The binder covers a patch of strands and adjoining loops on a MoaF-like domain-containing protein from Flavobacterium kingsejongi. It is a helical minibinder of 91 residues that meets this surface mainly with its first and third helices. None of these binders has been made or assayed, and all structures and binding effects are computed predictions.

Target sequence: MGMKNYALISALSFAFLVSCQQKQEPKEAKAVTALTKPIVLSGKKIHYDYGDSQYEVTVKNDTLLRWESLSGTSKGTTGEERYYRQDIAPGIIFISWIEKDGLGVSQVVNWNTHVVNSYLRIKNEIIPISGTVTEVQ

Starting binder sequence: NDDDDKFFERLMDELIDLLIRLNRSTDPEEAQEIIRQINQVIQQLLKRIKSASPDIQQRIQSALNHADLIMSRFKMELRLSDGEEEEEQQQ

Modelled complex:
Amino acid sequence: MGMKNYALISALSFAFLVSCQQKQEPKEAKAVTALTKPIVLSGKKIHYDYGDSQYEVTVKNDTLLRWESLSGTSKGTTGEERYYRQDIAPGIIFISWIEKDGLGVSQVVNWNTHVVNSYLRIKNEIIPISGTVTEVQ
Amino acid sequence: NDDDDKFFERLMDELIDLLIRLNRSTDPEEAQEIIRQINQVIQQLLKRIKSASPDIQQRIQSALNHADLIMSRFKMELRLSDGEEEEEQQQ
Repeated sequence: MGMKNYALISALSFAFLVSCQQKQEPKEAKAVTALTKPIVLSGKKIHYDYGDSQYEVTVKNDTLLRWESLSGTSKGTTGEERYYRQDIAPGIIFISWIEKDGLGVSQVVNWNTHVVNSYLRIKNEIIPISGTVTEVQ
Repeated sequence: NDDDDKFFERLMDELIDLLIRLNRSTDPEEAQEIIRQINQVIQQLLKRIKSASPDIQQRIQSALNHADLIMSRFKMELRLSDGEEEEEQQQ
């Protein structure tokens, strides 16, 4: 029975802990200027910039939003959807809805960085897309 | 009207299938062909959308928006790849 060999393993584990410390430094805390109060969405117009695709979302109240496509062959198309919101961190909101074609939209909006990360759910597929958001005056 | 609804349902099913195929494609030439087919389906939907029932018109508008959004993601990736190659060849 090899219980006496654990001393060598312990020394290697100590060296690995030092290496893991260097490897576990993966992220820099960039949320130094995080917002300190809840984001009010109701009544806002939000421009979504996914590059070639541009959208304007009007948050009508706590449960309804209206989207409008501003670009491409779908320009001028609109929809009104019931949405669901969870605040997951200061300035970071998870928003989700289902559109009339059955496609699911789930997105994390980080108002500290103005980055939006969206997952489109279509049948058994998830299609990630990211962009930026700005409030329209 | 029932025949028109079946027509729209078939086109929207085809659009969904093409979007799934686009998402799974790893070949830029295949992706461009799929995008061309998506655009053809979009034009057929736009041509007849006014004859659809109100519920189907809302579904079509949502599908057109999603098709454009998904295509724009892949067009952006294709354009960035082509742009890098063109810049290197111009240098």

On the target, Y50, Y55, L103, V105, L120, I122, I127 and I129 offer nonpolar surface. Around them lie the acidic D52, E99, D101 and E125, the basic K100 and K123, and a polar loop from S71 to S74. Substitutions always refer to the binder.

The first variant combines L19I and D68L, and its predicted binding is much weaker than that of the starting design. In helix 3, D68 hydrogen bonds to the target's T73 and S74, including their backbone. Leucine still touches S74 and makes a backbone hydrogen bond to S53, but its side chain cannot replace those polar links. In helix 1, L19 rests against the target's I122, whereas I19 only grazes I127. Either loss could matter, and the starting design is kept.

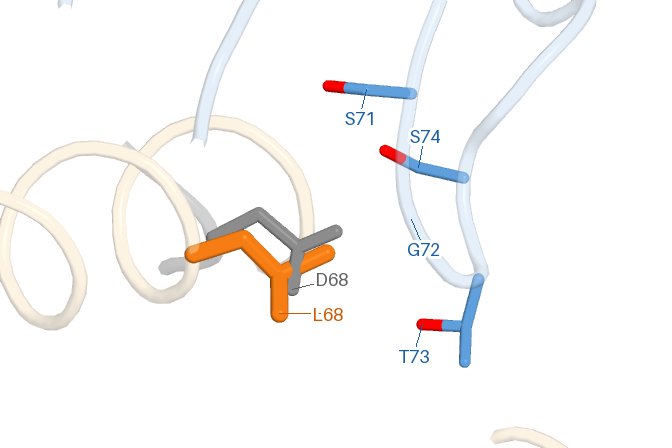
D68L beside target residues S71 to S74, with the old side chain in gray, the new one in orange and the target's residues in blue. These views use one predicted model apiece and draw its polar contacts as dashes; only those that persist from model to model count as bonds in the text.

With H66F and S72A, both in helix 3, predicted binding is stronger. H66 hydrogen bonds to the target's E99 and D101 and touches L103. Phenylalanine gives up those bonds, stays against E99 and L103, and extends over G104, V105 and L120, a largely nonpolar patch that plausibly suits its ring. A72 loses the serine's hydrogen bond to S53 but fits against target residues D52 and S53. The binder's R59 also gains a salt bridge to D101. Both substitutions are carried forward.

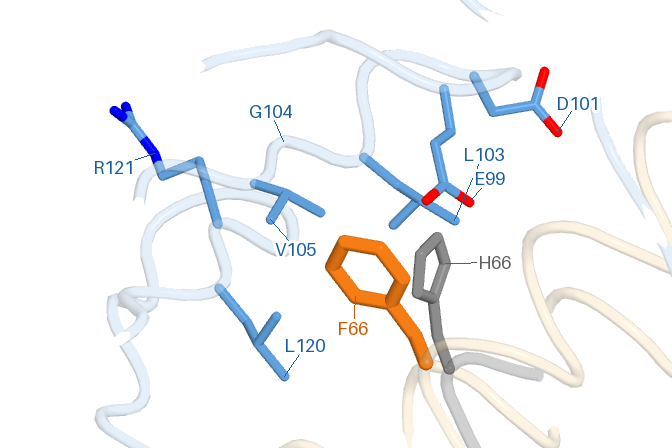
H66F among target residues E99, D101, L103, V105 and L120.

L46F with Q58L leaves predicted binding about the same. Position 46, in helix 2, only skims the target near T73 and T77 with either side chain. In helix 3, L58 lies against the target's K100 just as Q58 does. The added hydrophobicity finds little new surface to cover, and neither substitution is kept.

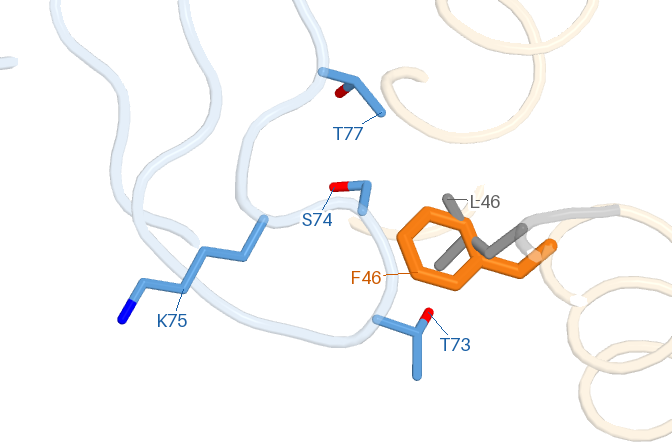
L46F near target residues T73, S74, K75 and T77.

Predicted binding weakens with L64F and A72L, both in helix 3. F64 touches the target's S74, as the leucine does. L72 reaches Y50 in addition to D52 and S53, but the binder's I70 loses contact with L120, and its R73 with I129. The added bulk may prop the helix away from the nonpolar strands, so L64 and A72 stay.

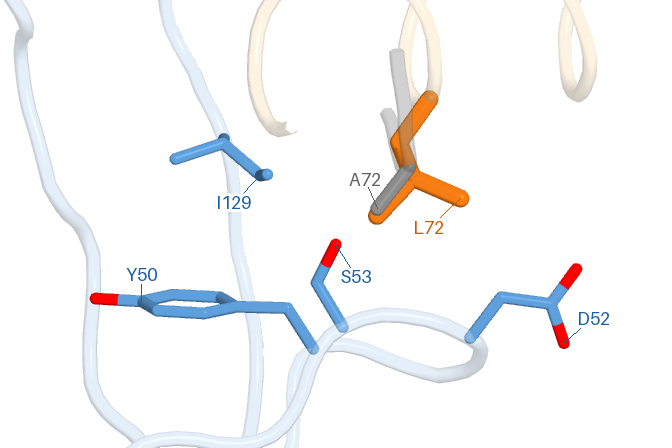
A72L beside target residues Y50, D52, S53 and I129.

The pair R59K and D68E makes no appreciable difference to predicted binding. Lysine preserves the arginine's salt bridge to the target's D101 and its contact with K100. The longer glutamate trades hydrogen bonds with S74 for one with T73 and lies against G72 and S74. Both substitutions conserve charge and keep a polar partner, which probably explains the tolerance. Neither is adopted.

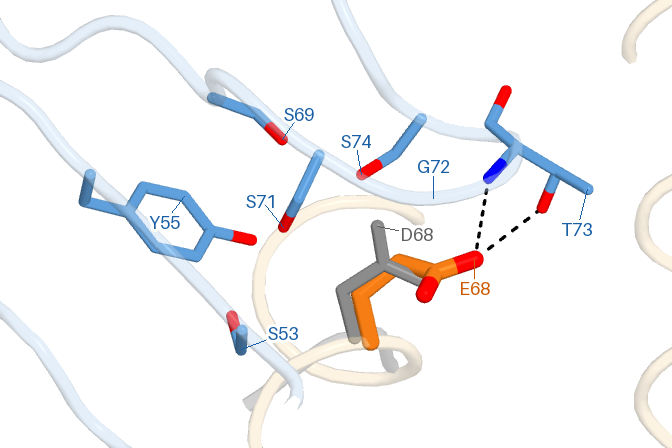
D68E at the target loop containing G72, T73 and S74.

A variant carrying F66H and E88F has weaker predicted binding. Histidine recovers its hydrogen bonds to the target's E99 and D101 but withdraws from G104, V105 and L120, and the binder's R59 loses its salt bridge. F88, in helix 4, merely brushes D52. Although F88 could contribute, the result suggests that covering the nonpolar patch is worth more than the histidine's hydrogen bonds. The design retains F66 and E88.

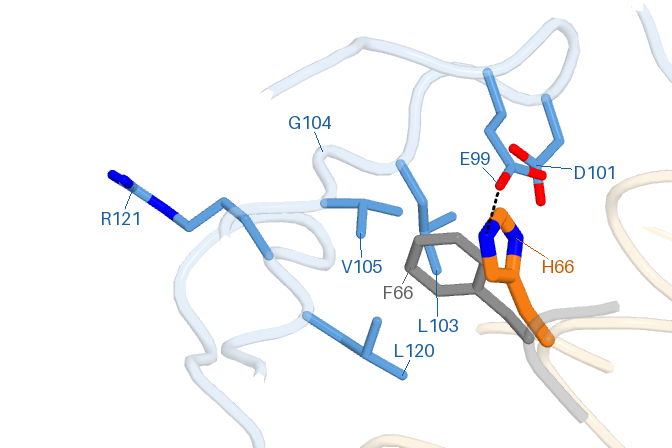
F66H among target residues E99, D101, L103, V105 and L120.

Introducing I16Q, E33A, I56M and R73N together strengthens predicted binding. In helix 1, Q16 lies against the target's I122 and K123 as the isoleucine does, while positions 33 and 56 make no lasting contact with the target. In helix 3, N73 keeps only the contact with I129, giving up the arginine's reach to I127 and its hydrogen bond to the backbone of P128. Elsewhere, the binder's D13 gains a salt bridge to K123 and its I20 meets I122. Helix 1 may be better seated, but no single substitution can be credited. This becomes the best design so far.

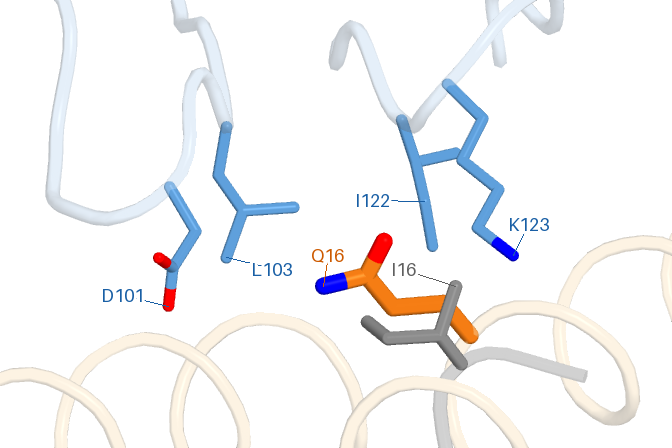
I16Q near target residues D101, L103, I122 and K123.

For Q16K, I42T, R59G and I70R, predicted binding is weaker. K16 gains a salt bridge and a hydrogen bond to the target's D101, but G59 forfeits the arginine's salt bridge to that same residue, and glycine tends to destabilize helices. R70 brings a charge to nonpolar surface, keeping the isoleucine's contact with I127 but losing L120. Position 42 remains at the fringe of T73. The losses in helix 3 seem to outweigh the gain in helix 1, and the variant is dropped.

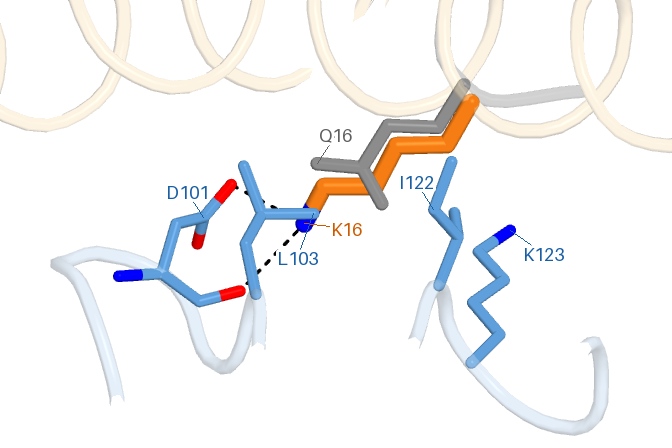
Q16K near target residues D101, L103, I122 and K123.

Predicted binding is essentially unchanged by Q16Y and N65K. Tyrosine adds a hydrogen bond to the target's D101 and contact with L103. In helix 3, K65 still lies against Y55 and W67 and keeps the backbone hydrogen bond to Y55, but exchanges the asparagine's side-chain bonds to Y55 and E99 for a salt bridge to E99. The binder's F66 meanwhile loses touch with E99. Gains and losses may cancel, and the best design so far stands.

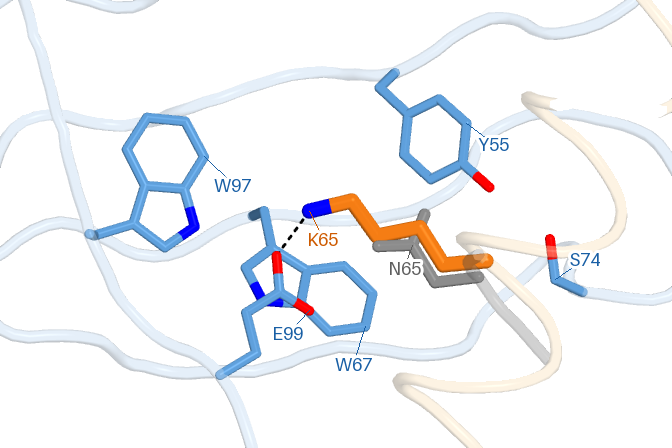
N65K beside target residues Y55, W67 and E99.

The combination of I20M, R59A, L69I and K75L gives far weaker predicted binding. The variant has no reliable placement on the target, so only the old contacts offer clues. L69 sits among the target's Y50, Y55, L120 and I129, where a β-branched isoleucine may fit poorly. I20 spans I122, K123 and E125, and alanine cannot supply the salt bridge of R59. K75 is peripheral. The cause cannot be singled out, and all four substitutions are discarded.

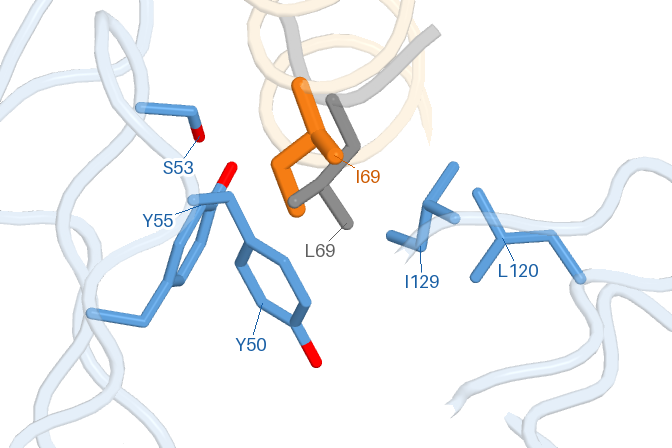
L69I among target residues Y50, Y55, L120 and I129, with the variant laid onto the earlier design's pose.

When D13F, L19N, I42H and F66M are made together, predicted binding falls sharply, and the position of the binder becomes uncertain. F13 cannot form the salt bridge to the target's K123, N19 offers a polar amide where leucine meets I122, and M66 lacks the broad ring that covers L103, V105 and L120. I42 has little contact to lose. Several of these changes could contribute, and none is kept.

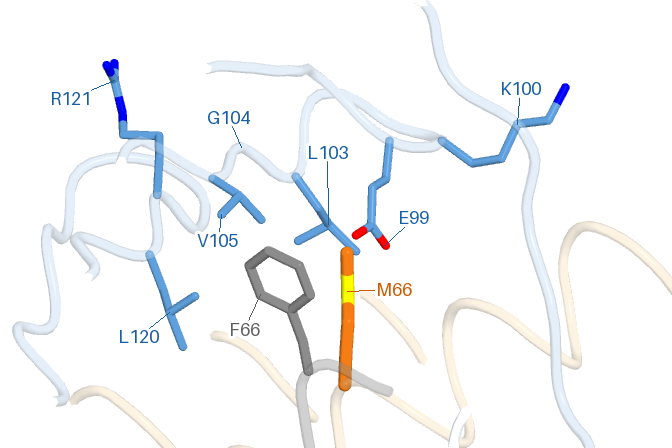
F66M near target residues E99, L103, V105 and L120, with the variant laid onto the earlier design's pose.

Q16Y, P54K, Q58E and Q61D yield about the same predicted binding as the best design so far. Y16 again reaches the target's D101 and L103, and E58 forms a salt bridge to K100. Against that, D61 stays on T77 but loses the glutamine's hydrogen bond to the backbone of T78, and the binder's D13 parts from K123. Position 54 stays clear of the target. The exchange appears even, and the variant is set aside.

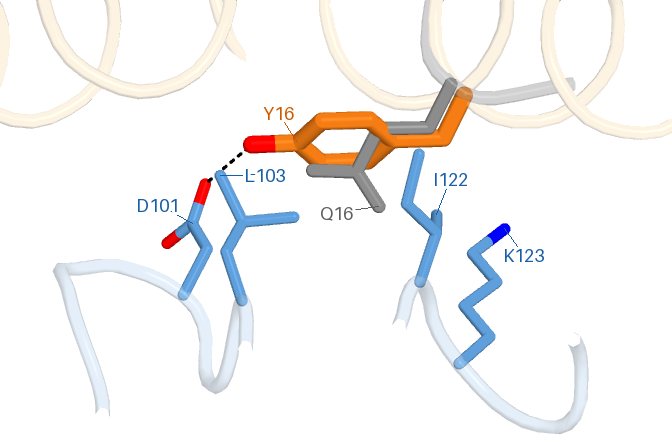
Q16Y near target residues D101, L103, I122 and K123.

Much weaker binding is predicted for R59N, I70M, N73I and E77F, all in helix 3. No dependable complex emerges. Asparagine lacks the charge that pairs R59 with the target's D101, while M70 and I73 reshape the face presented to L120, I127 and I129. E77 has no regular partner on the target. These contacts do not fully explain so large a drop, and the design stays as it is.

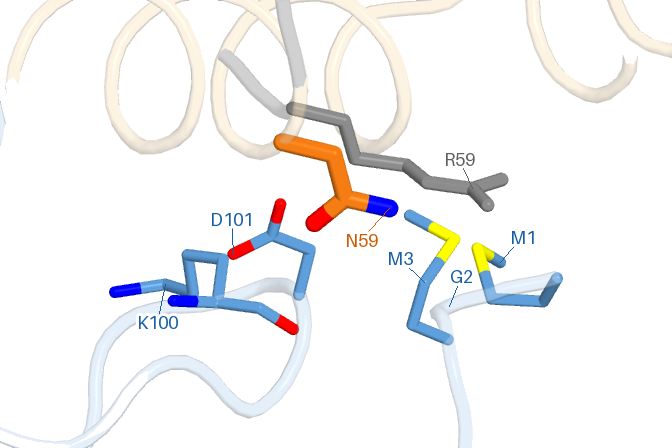
R59N with target residues K100, D101 and M1 to M3.

With L19R and N23L in helix 1, predicted binding drops steeply, and the binder cannot be placed with confidence. Arginine puts a charge where L19 meets the target's nonpolar I122. Leucine might preserve the contact of N23 with I127, but cannot hydrogen bond to E125. Each substitution seems mismatched to a partner, so L19 and N23 remain.

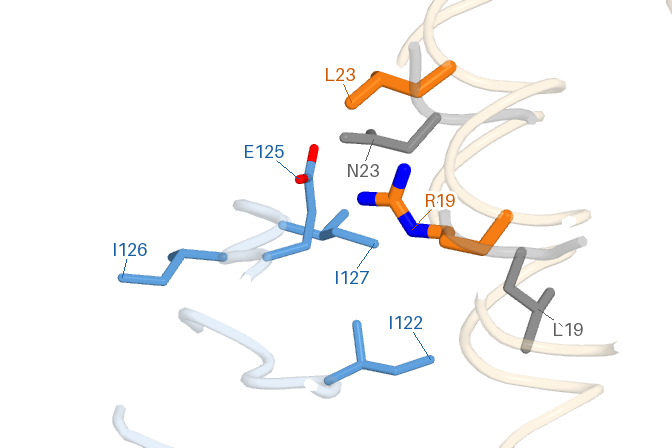
N23L and L19R near target residues I122, E125 and I127, with the variant laid onto the earlier design's pose.

I20T and F66D lower predicted binding greatly, leaving no well-defined binding orientation. Threonine offers less nonpolar surface than I20 to the target's I122 and K123. Aspartate replaces the ring over L103, V105 and L120 with a short, charged side chain, which is probably costly to bury and may be repelled by E99. Neither substitution is carried forward.

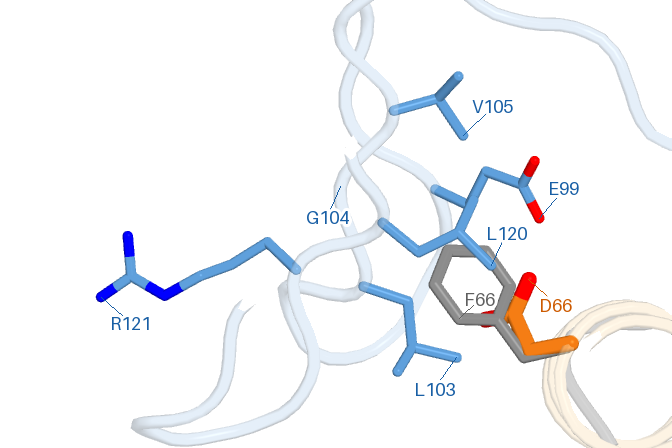
F66D near target residues E99, L103, V105 and L120, with the variant laid onto the earlier design's pose.

Pairing Q16A with A72L results in weaker predicted binding. A16 still touches the target's I122 and K123, and L72 still touches D52 and S53, but the binder's I20 loses I122. Such small contact changes explain little. Both variants containing L72 are predicted to bind more weakly, however, which hints that this site has limited room. The variant is not kept.

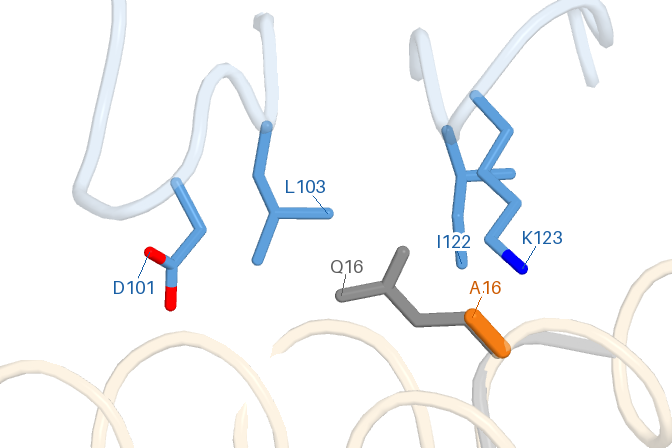
Q16A near target residues D101, L103, I122 and K123.

The best design overall carries I16Q, E33A, I56M, H66F, S72A and R73N. Its modelled interface is well defined, and its predicted binding is much stronger than that of the starting design.

Final binder sequence: NDDDDKFFERLMDELQDLLIRLNRSTDPEEAQAIIRQINQVIQQLLKRIKSASPDMQQRIQSALNFADLIMANFKMELRLSDGEEEEEQQQ

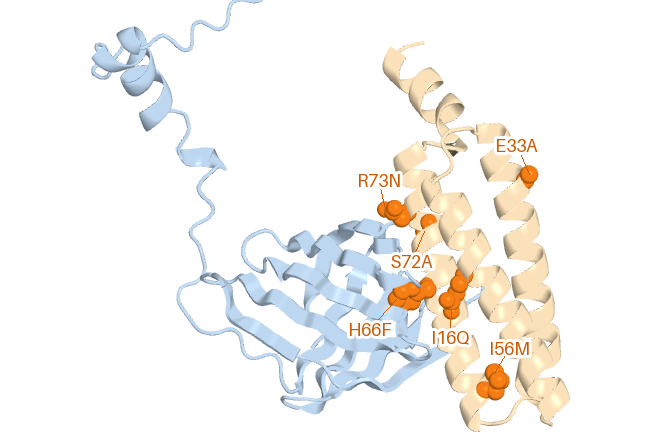
The final complex, with the target in pale blue, the binder in pale orange and the side chains that differ from the start as orange spheres.

Because every variant changes several residues, the preferences at single positions remain inferences. The predictions favor a nonpolar center on helix 3: an aromatic ring at 66 over the target's L103, V105 and L120, leucine at 69 among Y50, Y55, L120 and I129, and isoleucine at 70 against L120 and I127. On helix 1, they favor L19 and I20 against I122, with N23 hydrogen bonding to E125.

Around this center, the predictions favor a positive side chain at binder position 59 for D101, an acidic one at 68 for the T73 and S74 loop, a polar one at 65 for E99, and a small one at 72 beside D52 and S53. Positions 16 and 58 accept varied side chains, and extra contacts there bring no clear predicted gain. The changes to avoid are those that accompany weaker predicted binding: charged or polar side chains at 19, 20, 66 or 70, leucine at 23, 68 or 72, and loss of the positive charge at 59. Even swaps between nonpolar side chains in the center call for caution.